# Side-chain recognition in a minibinder against a histidine phosphatase family protein

The target is a histidine phosphatase family protein from Bacteroidota.

Target sequence: MERKLFIIRHGKSSWDHQGLDDIDRPLAERGIQNAEEMSKRLANEGLIPELLLSSPASRALNTALIMARFWRLKPMALQIHESLYDAYISDIEKVVSGVSSNVHSLAIFGHNPSWTAYANQFLSDPLDNLPTAGVVVVTLKSESWNGIGRGHVKEIHVDYPKRRRY

Starting binder sequence: MTELEKLNAEFKIDDPISERLRNIIKKLEKLKKKAEEEGEDGEEEVEILDELIELYNEWFREYLKEVEAER

In silico complex, binder last:
Amino acid sequence: MERKLFIIRHGKSSWDHQGLDDIDRPLAERGIQNAEEMSKRLANEGLIPELLLSSPASRALNTALIMARFWRLKPMALQIHESLYDAYISDIEKVVSGVSSNVHSLAIFGHNPSWTAYANQFLSDPLDNLPTAGVVVVTLKSESWNGIGRGHVKEIHVDYPKRRRY
Amino acid sequence: MTELEKLNAEFKIDDPISERLRNIIKKLEKLKKKAEEEGEDGEEEVEILDELIELYNEWFREYLKEVEAER
């Protein structure tokens, strides 16, 4: 069965708010613009997930909501998963493995370094760094979300705001 | 009356998603108030924060409607 996993790093966040806890830092204007642009690029490729799992961090939720708005997703398509904030790869794997097999396209929104590290588990050519608002879409052949890995990969799509265009 | 205050009066939903969204919106509103106190120096920040607050309130309203309908 074909499944698509969207690994999305949050957009650029603001550092301009003294006294604000890290989890509450909002997107910067550039981060808002980049999330909008990347949602448009994905939709133009026919790449729209049906379920969105986000870190509780404001910057990740901002990014997920901007994209969900453009994709016209229903509110219940978004879930917040506490373990995606300050996540190890094992936290990401646990969250993904718990997704119902009825879901065929899944996006996760979170943070480096674990987002880059998690994406690299699927890539033959690893990334040095998944940029803010960067996206890796992994097309998989698998019966479920449990135990997905490199052996299930059919196709990889990588994009990000400053990607060179020929 | 802020949009969040209207939503809280209209909907009595206390799930974890609602609590996180209320928290985020309140903090953005506080940052906006601080930026407004800067006068012209804060205008660009007010516009950015307004955009984020509107994004959250629009989504939160639709979320609350859907949760209410499922009850």

All structures and binding effects described here are computed predictions, not measurements.

## 1. Y63->D

Y63->D, in the binder's third helix, makes predicted affinity fall sharply, and the starting design remains the incumbent. The tyrosine lies against the target's P75 and M76, whereas aspartate reaches only P75. Binder E66 also loses M76, and binder Y56 loses a hydrogen bond to the target's N62 backbone. A short, charged group is probably a poor cover for this nonpolar patch.

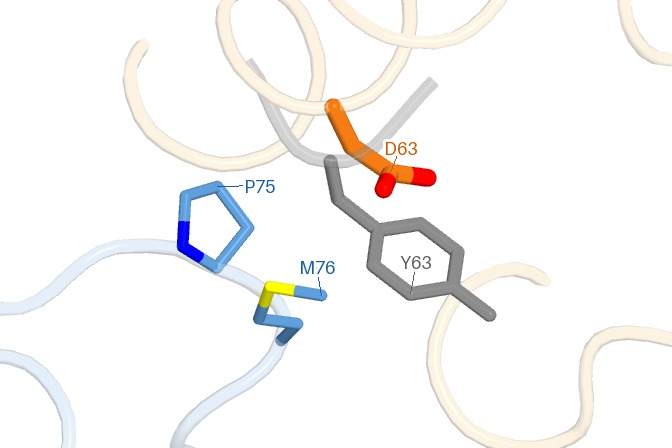
Y63->D beside target P75 and M76, with the old side chain gray, the new one orange and target residues blue. Dashes in these pictures mark polar contacts in a single prediction; some don't hold up in repeat predictions, and the text doesn't count them.

## 2. W59->F

W59->F, one turn earlier in that helix, is predicted to be advantageous, and the variant becomes the incumbent. Phenylalanine keeps the tryptophan's contacts with target L65, P75 and L78, giving up only A68. The smaller ring may sit more comfortably among these hydrophobic residues, and it has no polar NH to satisfy.

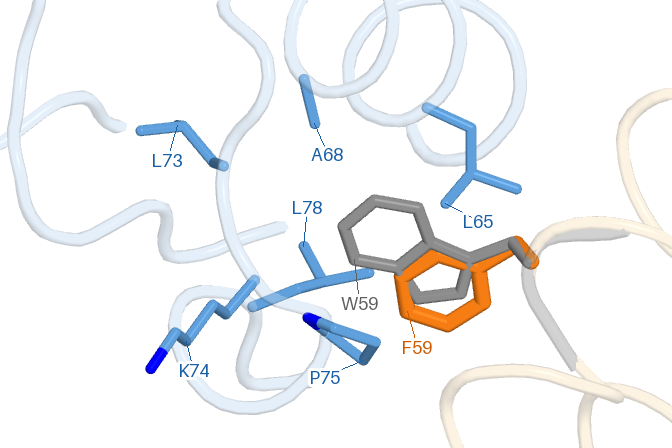
W59->F with target L65, A68, P75 and L78.

## 3. L21->F

Predicted affinity rises with L21->F in the binder's second helix, so this mutation is carried forward alongside F59. Leucine makes no consistent contact with the target, but phenylalanine reaches its L65. The ring may extend the hydrophobic cluster that binder F59 already forms around that residue.

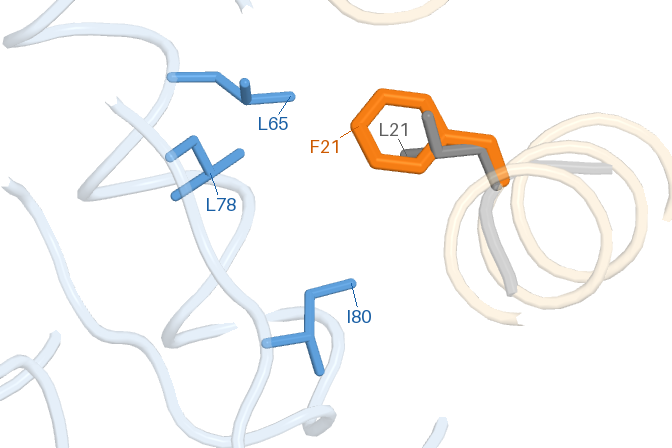
L21->F with target L65, L78 and I80.

## 4. F21->V

F21->V leaves predicted affinity about level, and the incumbent keeps F21. Valine no longer reaches target L65, and binder L28 loses target P26. Since these losses carry no evident cost, touching L65 cannot fully explain phenylalanine's advantage over leucine.

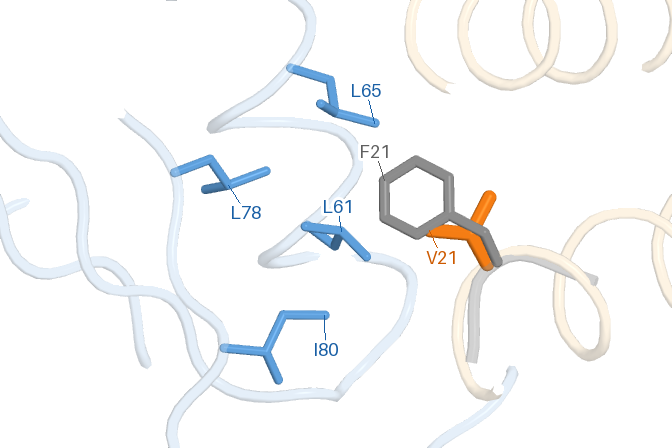
F21->V with target L61, L65, L78 and I80.

## 5. E66->I

E66->I, late in the third helix, is predicted to be tolerated without benefit and is not retained. Glutamate rests against target M76, and isoleucine touches both M76 and P75. Extra nonpolar contact seems to count for little here, perhaps because binder Y63 already covers both residues.

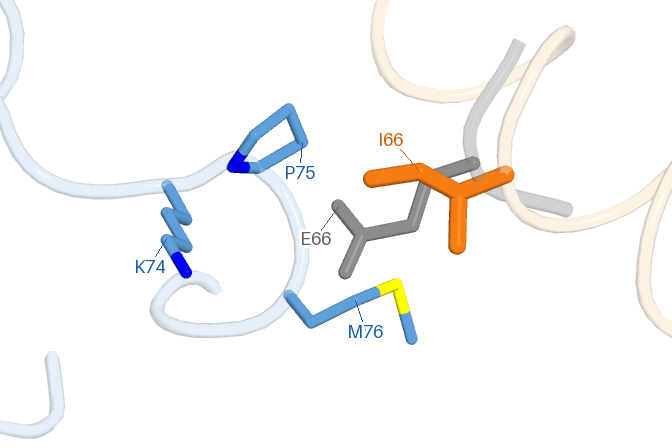
E66->I with target K74, P75 and M76.

## 6. E51->A

With E51->A in the third helix, predicted affinity holds steady and the incumbent stays. Alanine removes a negative charge near target E36 but makes no lasting contact of its own. Meanwhile, binder E44 comes near another acid, target E29. Either the original repulsion is mild or other changes offset its relief.

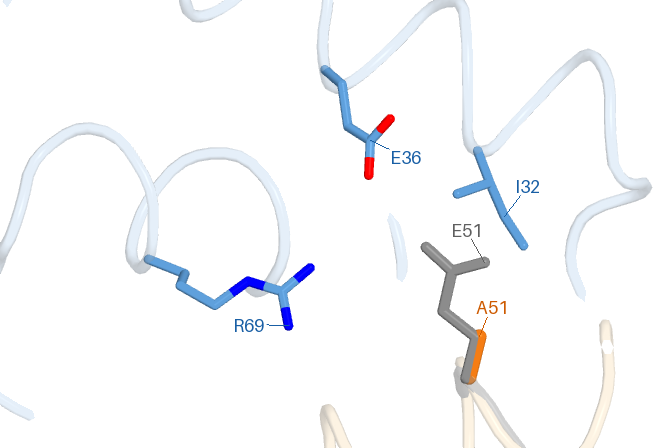
E51->A with target I32, E36 and R69.

## 7. K27->R

K27->R, in the second helix, is predicted to be neutral, so lysine remains. Lysine lies along target D24 and forms a salt bridge with it. Arginine keeps the contact and the positive charge but not the bridge, suggesting that this particular ion pair contributes modestly.

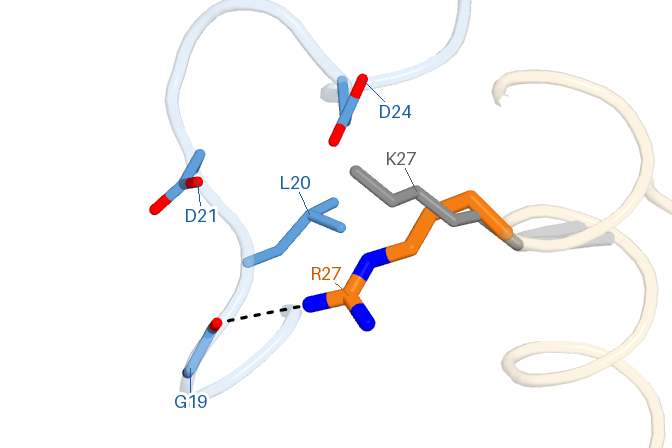
K27->R with target L20, D21 and D24.

## 8. F21->I

Predicted affinity hardly moves with F21->I, and the incumbent is unchanged. Like valine, isoleucine loses the ring's contact with target L65, while binder E66 gains a hydrogen bond to the target's M76 backbone. Both beta-branched residues thus roughly match phenylalanine, and the contacts do not reveal why leucine does less well.

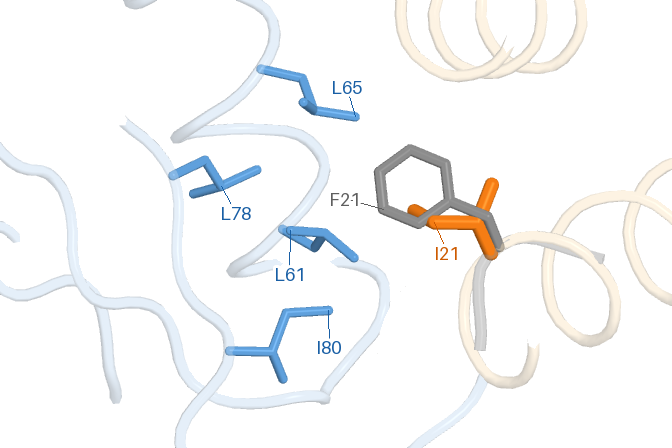
F21->I with target L61, L65, L78 and I80.

## 9. E66->Y

E66->Y is predicted to be tolerated, but it does not displace the incumbent. Tyrosine meets target M76, just as glutamate does. Acidic, aliphatic and aromatic side chains all score alike here, as might be expected of a partly exposed position at the rim of an interface.

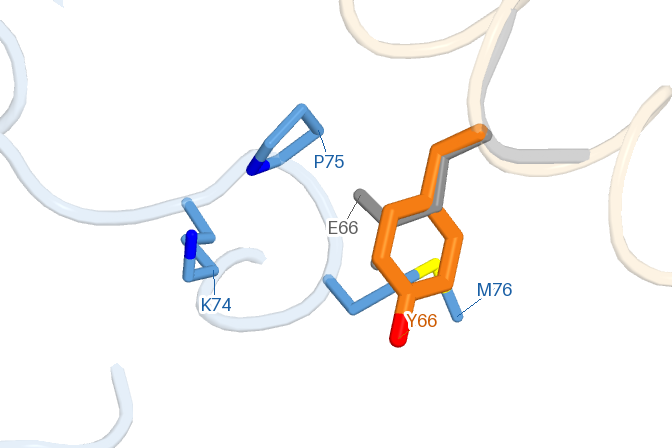
E66->Y with target K74, P75 and M76.

## 10. R20->G

R20->G, in the second helix, is predicted to be severely damaging and is discarded. Arginine donates hydrogen bonds to the backbone of target I23 and P56, forms a salt bridge with D24 and leans against I80. Glycine does none of this, and binder I17, F21 and L28 lose contacts too. Arginine appears to anchor this helix, although glycine's poor helix propensity may add to the penalty.

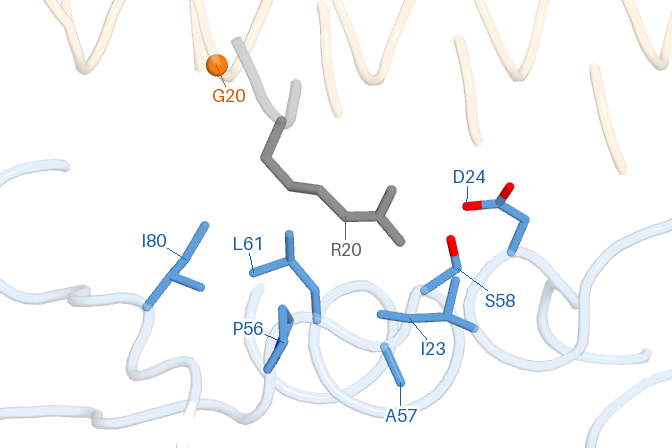
R20->G with target I23, D24, P56 and I80.

## 11. R20->V

Predicted affinity falls with R20->V, though less steeply than with glycine, and arginine stays. Valine preserves the contact with target I80 but cannot supply the hydrogen bonds or the salt bridge. Together, the two variants suggest that nonpolar contact does part of arginine's job and that its charged guanidinium group does the rest.

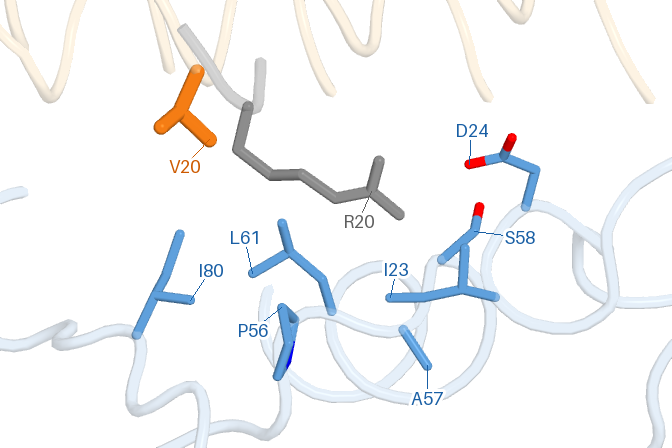
R20->V with target I23, D24, P56 and I80.

## 12. F59->M

F59->M brings a large fall in predicted affinity and is not kept. The binder shifts on the target, and methionine meets target N62 and I66 in place of the ring's partners L65, P75 and L78. Binder I48 and L52 also lose their contacts with target E29 and I32. Hydrophobicity alone seems insufficient: a rigid aromatic ring may be what holds the helix in register.

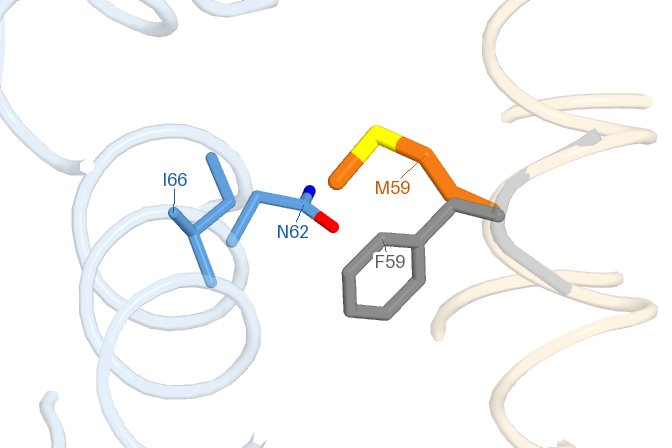
F59->M with target N62 and I66, the old binder overlaid on the new pose.

## 13. E51->Q

E51->Q makes no appreciable difference to predicted affinity, so glutamate remains. Glutamine removes the charge near target E36 and only grazes I32, while binder E45 comes close to the similarly charged target D16. As with alanine, neutralizing this position yields no net gain.

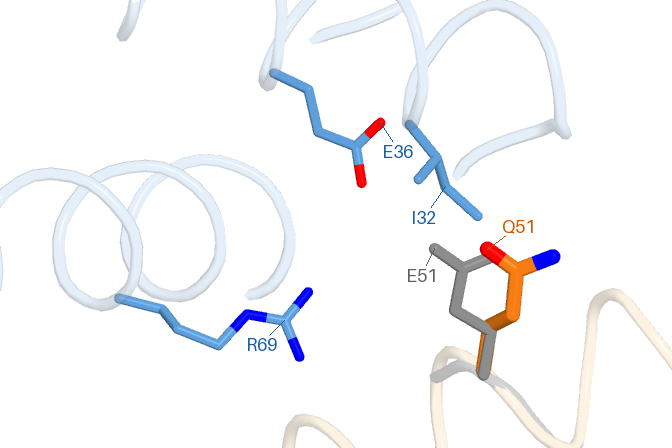
E51->Q with target I32, E36 and R69.

## 14. L28->F

L28->F, in the second helix, is predicted to be tolerated and leaves the incumbent in place. Leucine touches P26 in a target loop, and phenylalanine touches both P26 and S58. There is apparently room for a ring, but a small polar serine may offer it little hydrophobic reward.

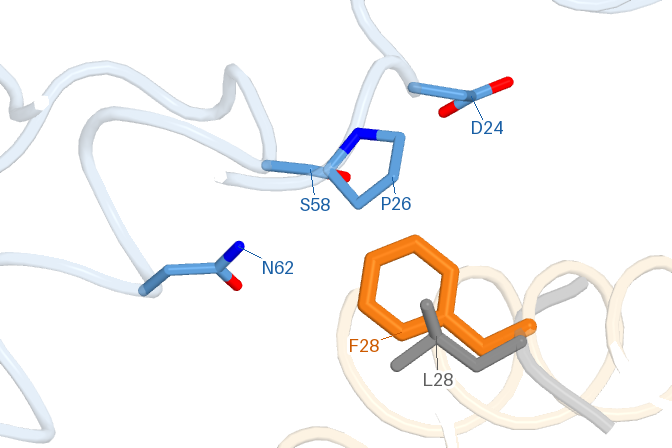
L28->F with target D24, P26, S58 and N62.

## 15. Y56->K

Y56->K, in the middle of the third helix, is predicted to be strongly damaging and is dropped. Tyrosine lies across target L61, N62 and L65, hydrogen bonding to N62 and to the backbone of S58 and N62. Lysine retains only a hydrogen bond to N62 and contact with L65. One possible cost is the partial burial of a positive charge with no acidic partner.

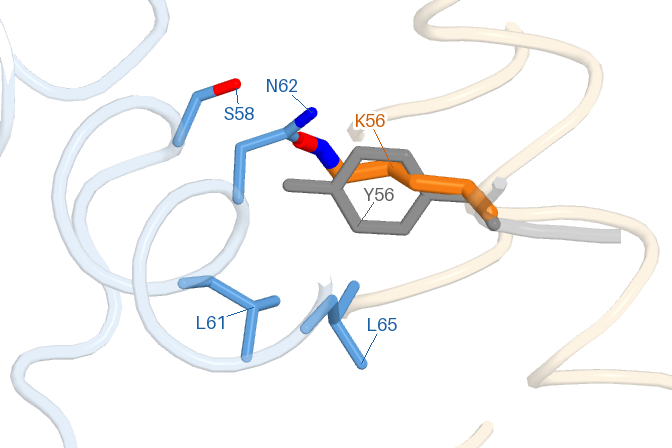
Y56->K with target S58, L61, N62 and L65.

## 16. Y56->N

With Y56->N, predicted affinity rises, and the variant takes over as incumbent, joining N56 to F21 and F59. Of the tyrosine's interactions, asparagine keeps only a hydrogen bond to target N62. Elsewhere, binder R20, L31 and L52 gain nonpolar contacts with target P56, P26 and L27, respectively, while binder L28 loses P26 and binder L55 loses R69.

A small neutral amide may let the helices settle more favorably while still pairing with N62. The result also suggests that lysine's penalty comes from its charge or length more than from losing the ring.

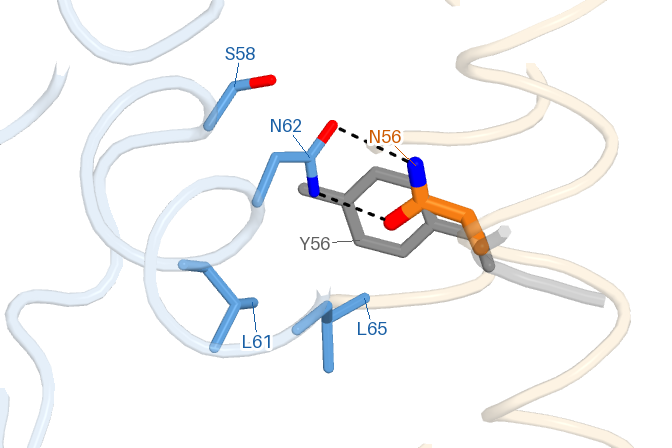
Y56->N with target S58, L61, N62 and L65.

## 17. E45->D

E45->D, early in the third helix, leaves predicted affinity essentially unchanged and is not adopted. Glutamate only brushes target H17, whereas the shorter aspartate rests against W15. Binder L52 also loses target L27. Neither acid seems to supply a decisive interaction.

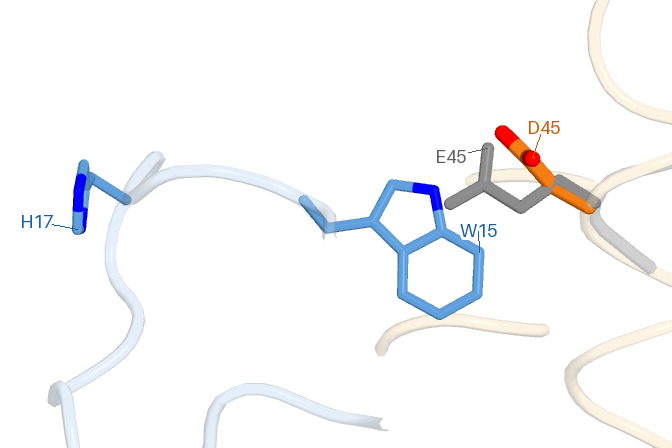
E45->D with target W15 and H17.

## 18. L31->V

L31->V, in the second helix, is predicted to be neutral, and leucine stays. Leucine contacts the target loop residues H17 and P26, while valine keeps H17 and trades P26 for L20. One small nonpolar contact may simply stand in for the other.

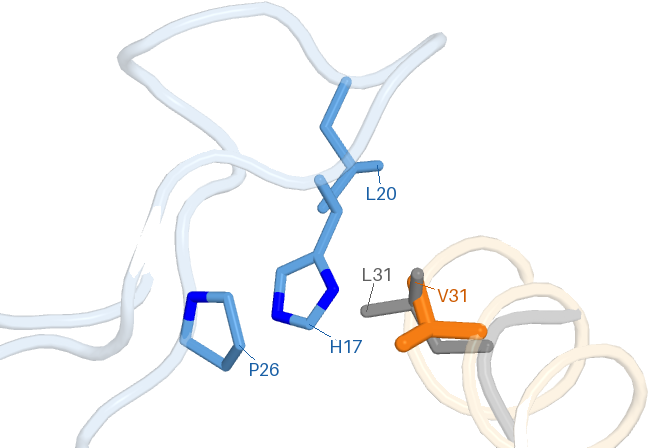
L31->V with target H17, L20 and P26.

## 19. L31->T

Predicted affinity also stays about level with L31->T, so the incumbent stands. Threonine touches only target H17, losing P26 without a replacement. That a small polar residue serves about as well as leucine or valine suggests little dependence on hydrophobic burial here.

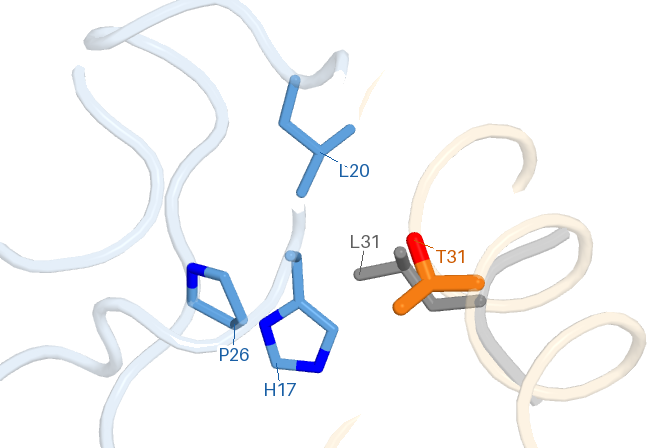
L31->T with target H17, L20 and P26.

## The resulting design

The best design is variant 16, which combines L21->F, Y56->N and W59->F. Its predicted affinity is far above that of the starting binder, and its interface is modelled with confidence.

Final binder sequence: MTELEKLNAEFKIDDPISERFRNIIKKLEKLKKKAEEEGEDGEEEVEILDELIELNNEFFREYLKEVEAER

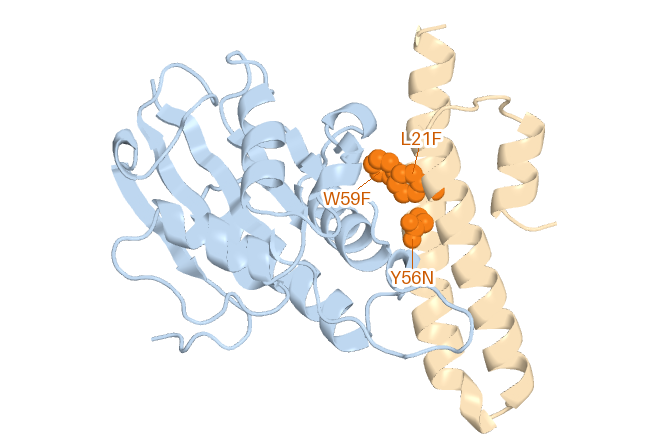
The final complex, with the target pale blue, the binder pale orange and the side chains that differ from the start as orange spheres.

## What the target wants from a binder

The predictions favor an interface carried by binder positions 20, 56, 59 and 63. Position 20 suits arginine, which engages target D24, two backbone carbonyls and I80 at once. Position 59 suits an aromatic ring against target L65, P75 and L78, preferably phenylalanine over tryptophan. Tyrosine at 63 covers target P75 and M76, and a compact, neutral asparagine at 56 pairs with target N62. At 21, phenylalanine is favored over leucine, with valine and isoleucine about as good as the ring.

The choices to avoid, according to the predictions, are glycine or valine at 20, lysine at 56, methionine at 59 and aspartate at 63. Binder positions 27, 28, 31, 45, 51 and 66 accept the substitutions tried, but neither adding contacts nor removing a like charge among them raises predicted affinity.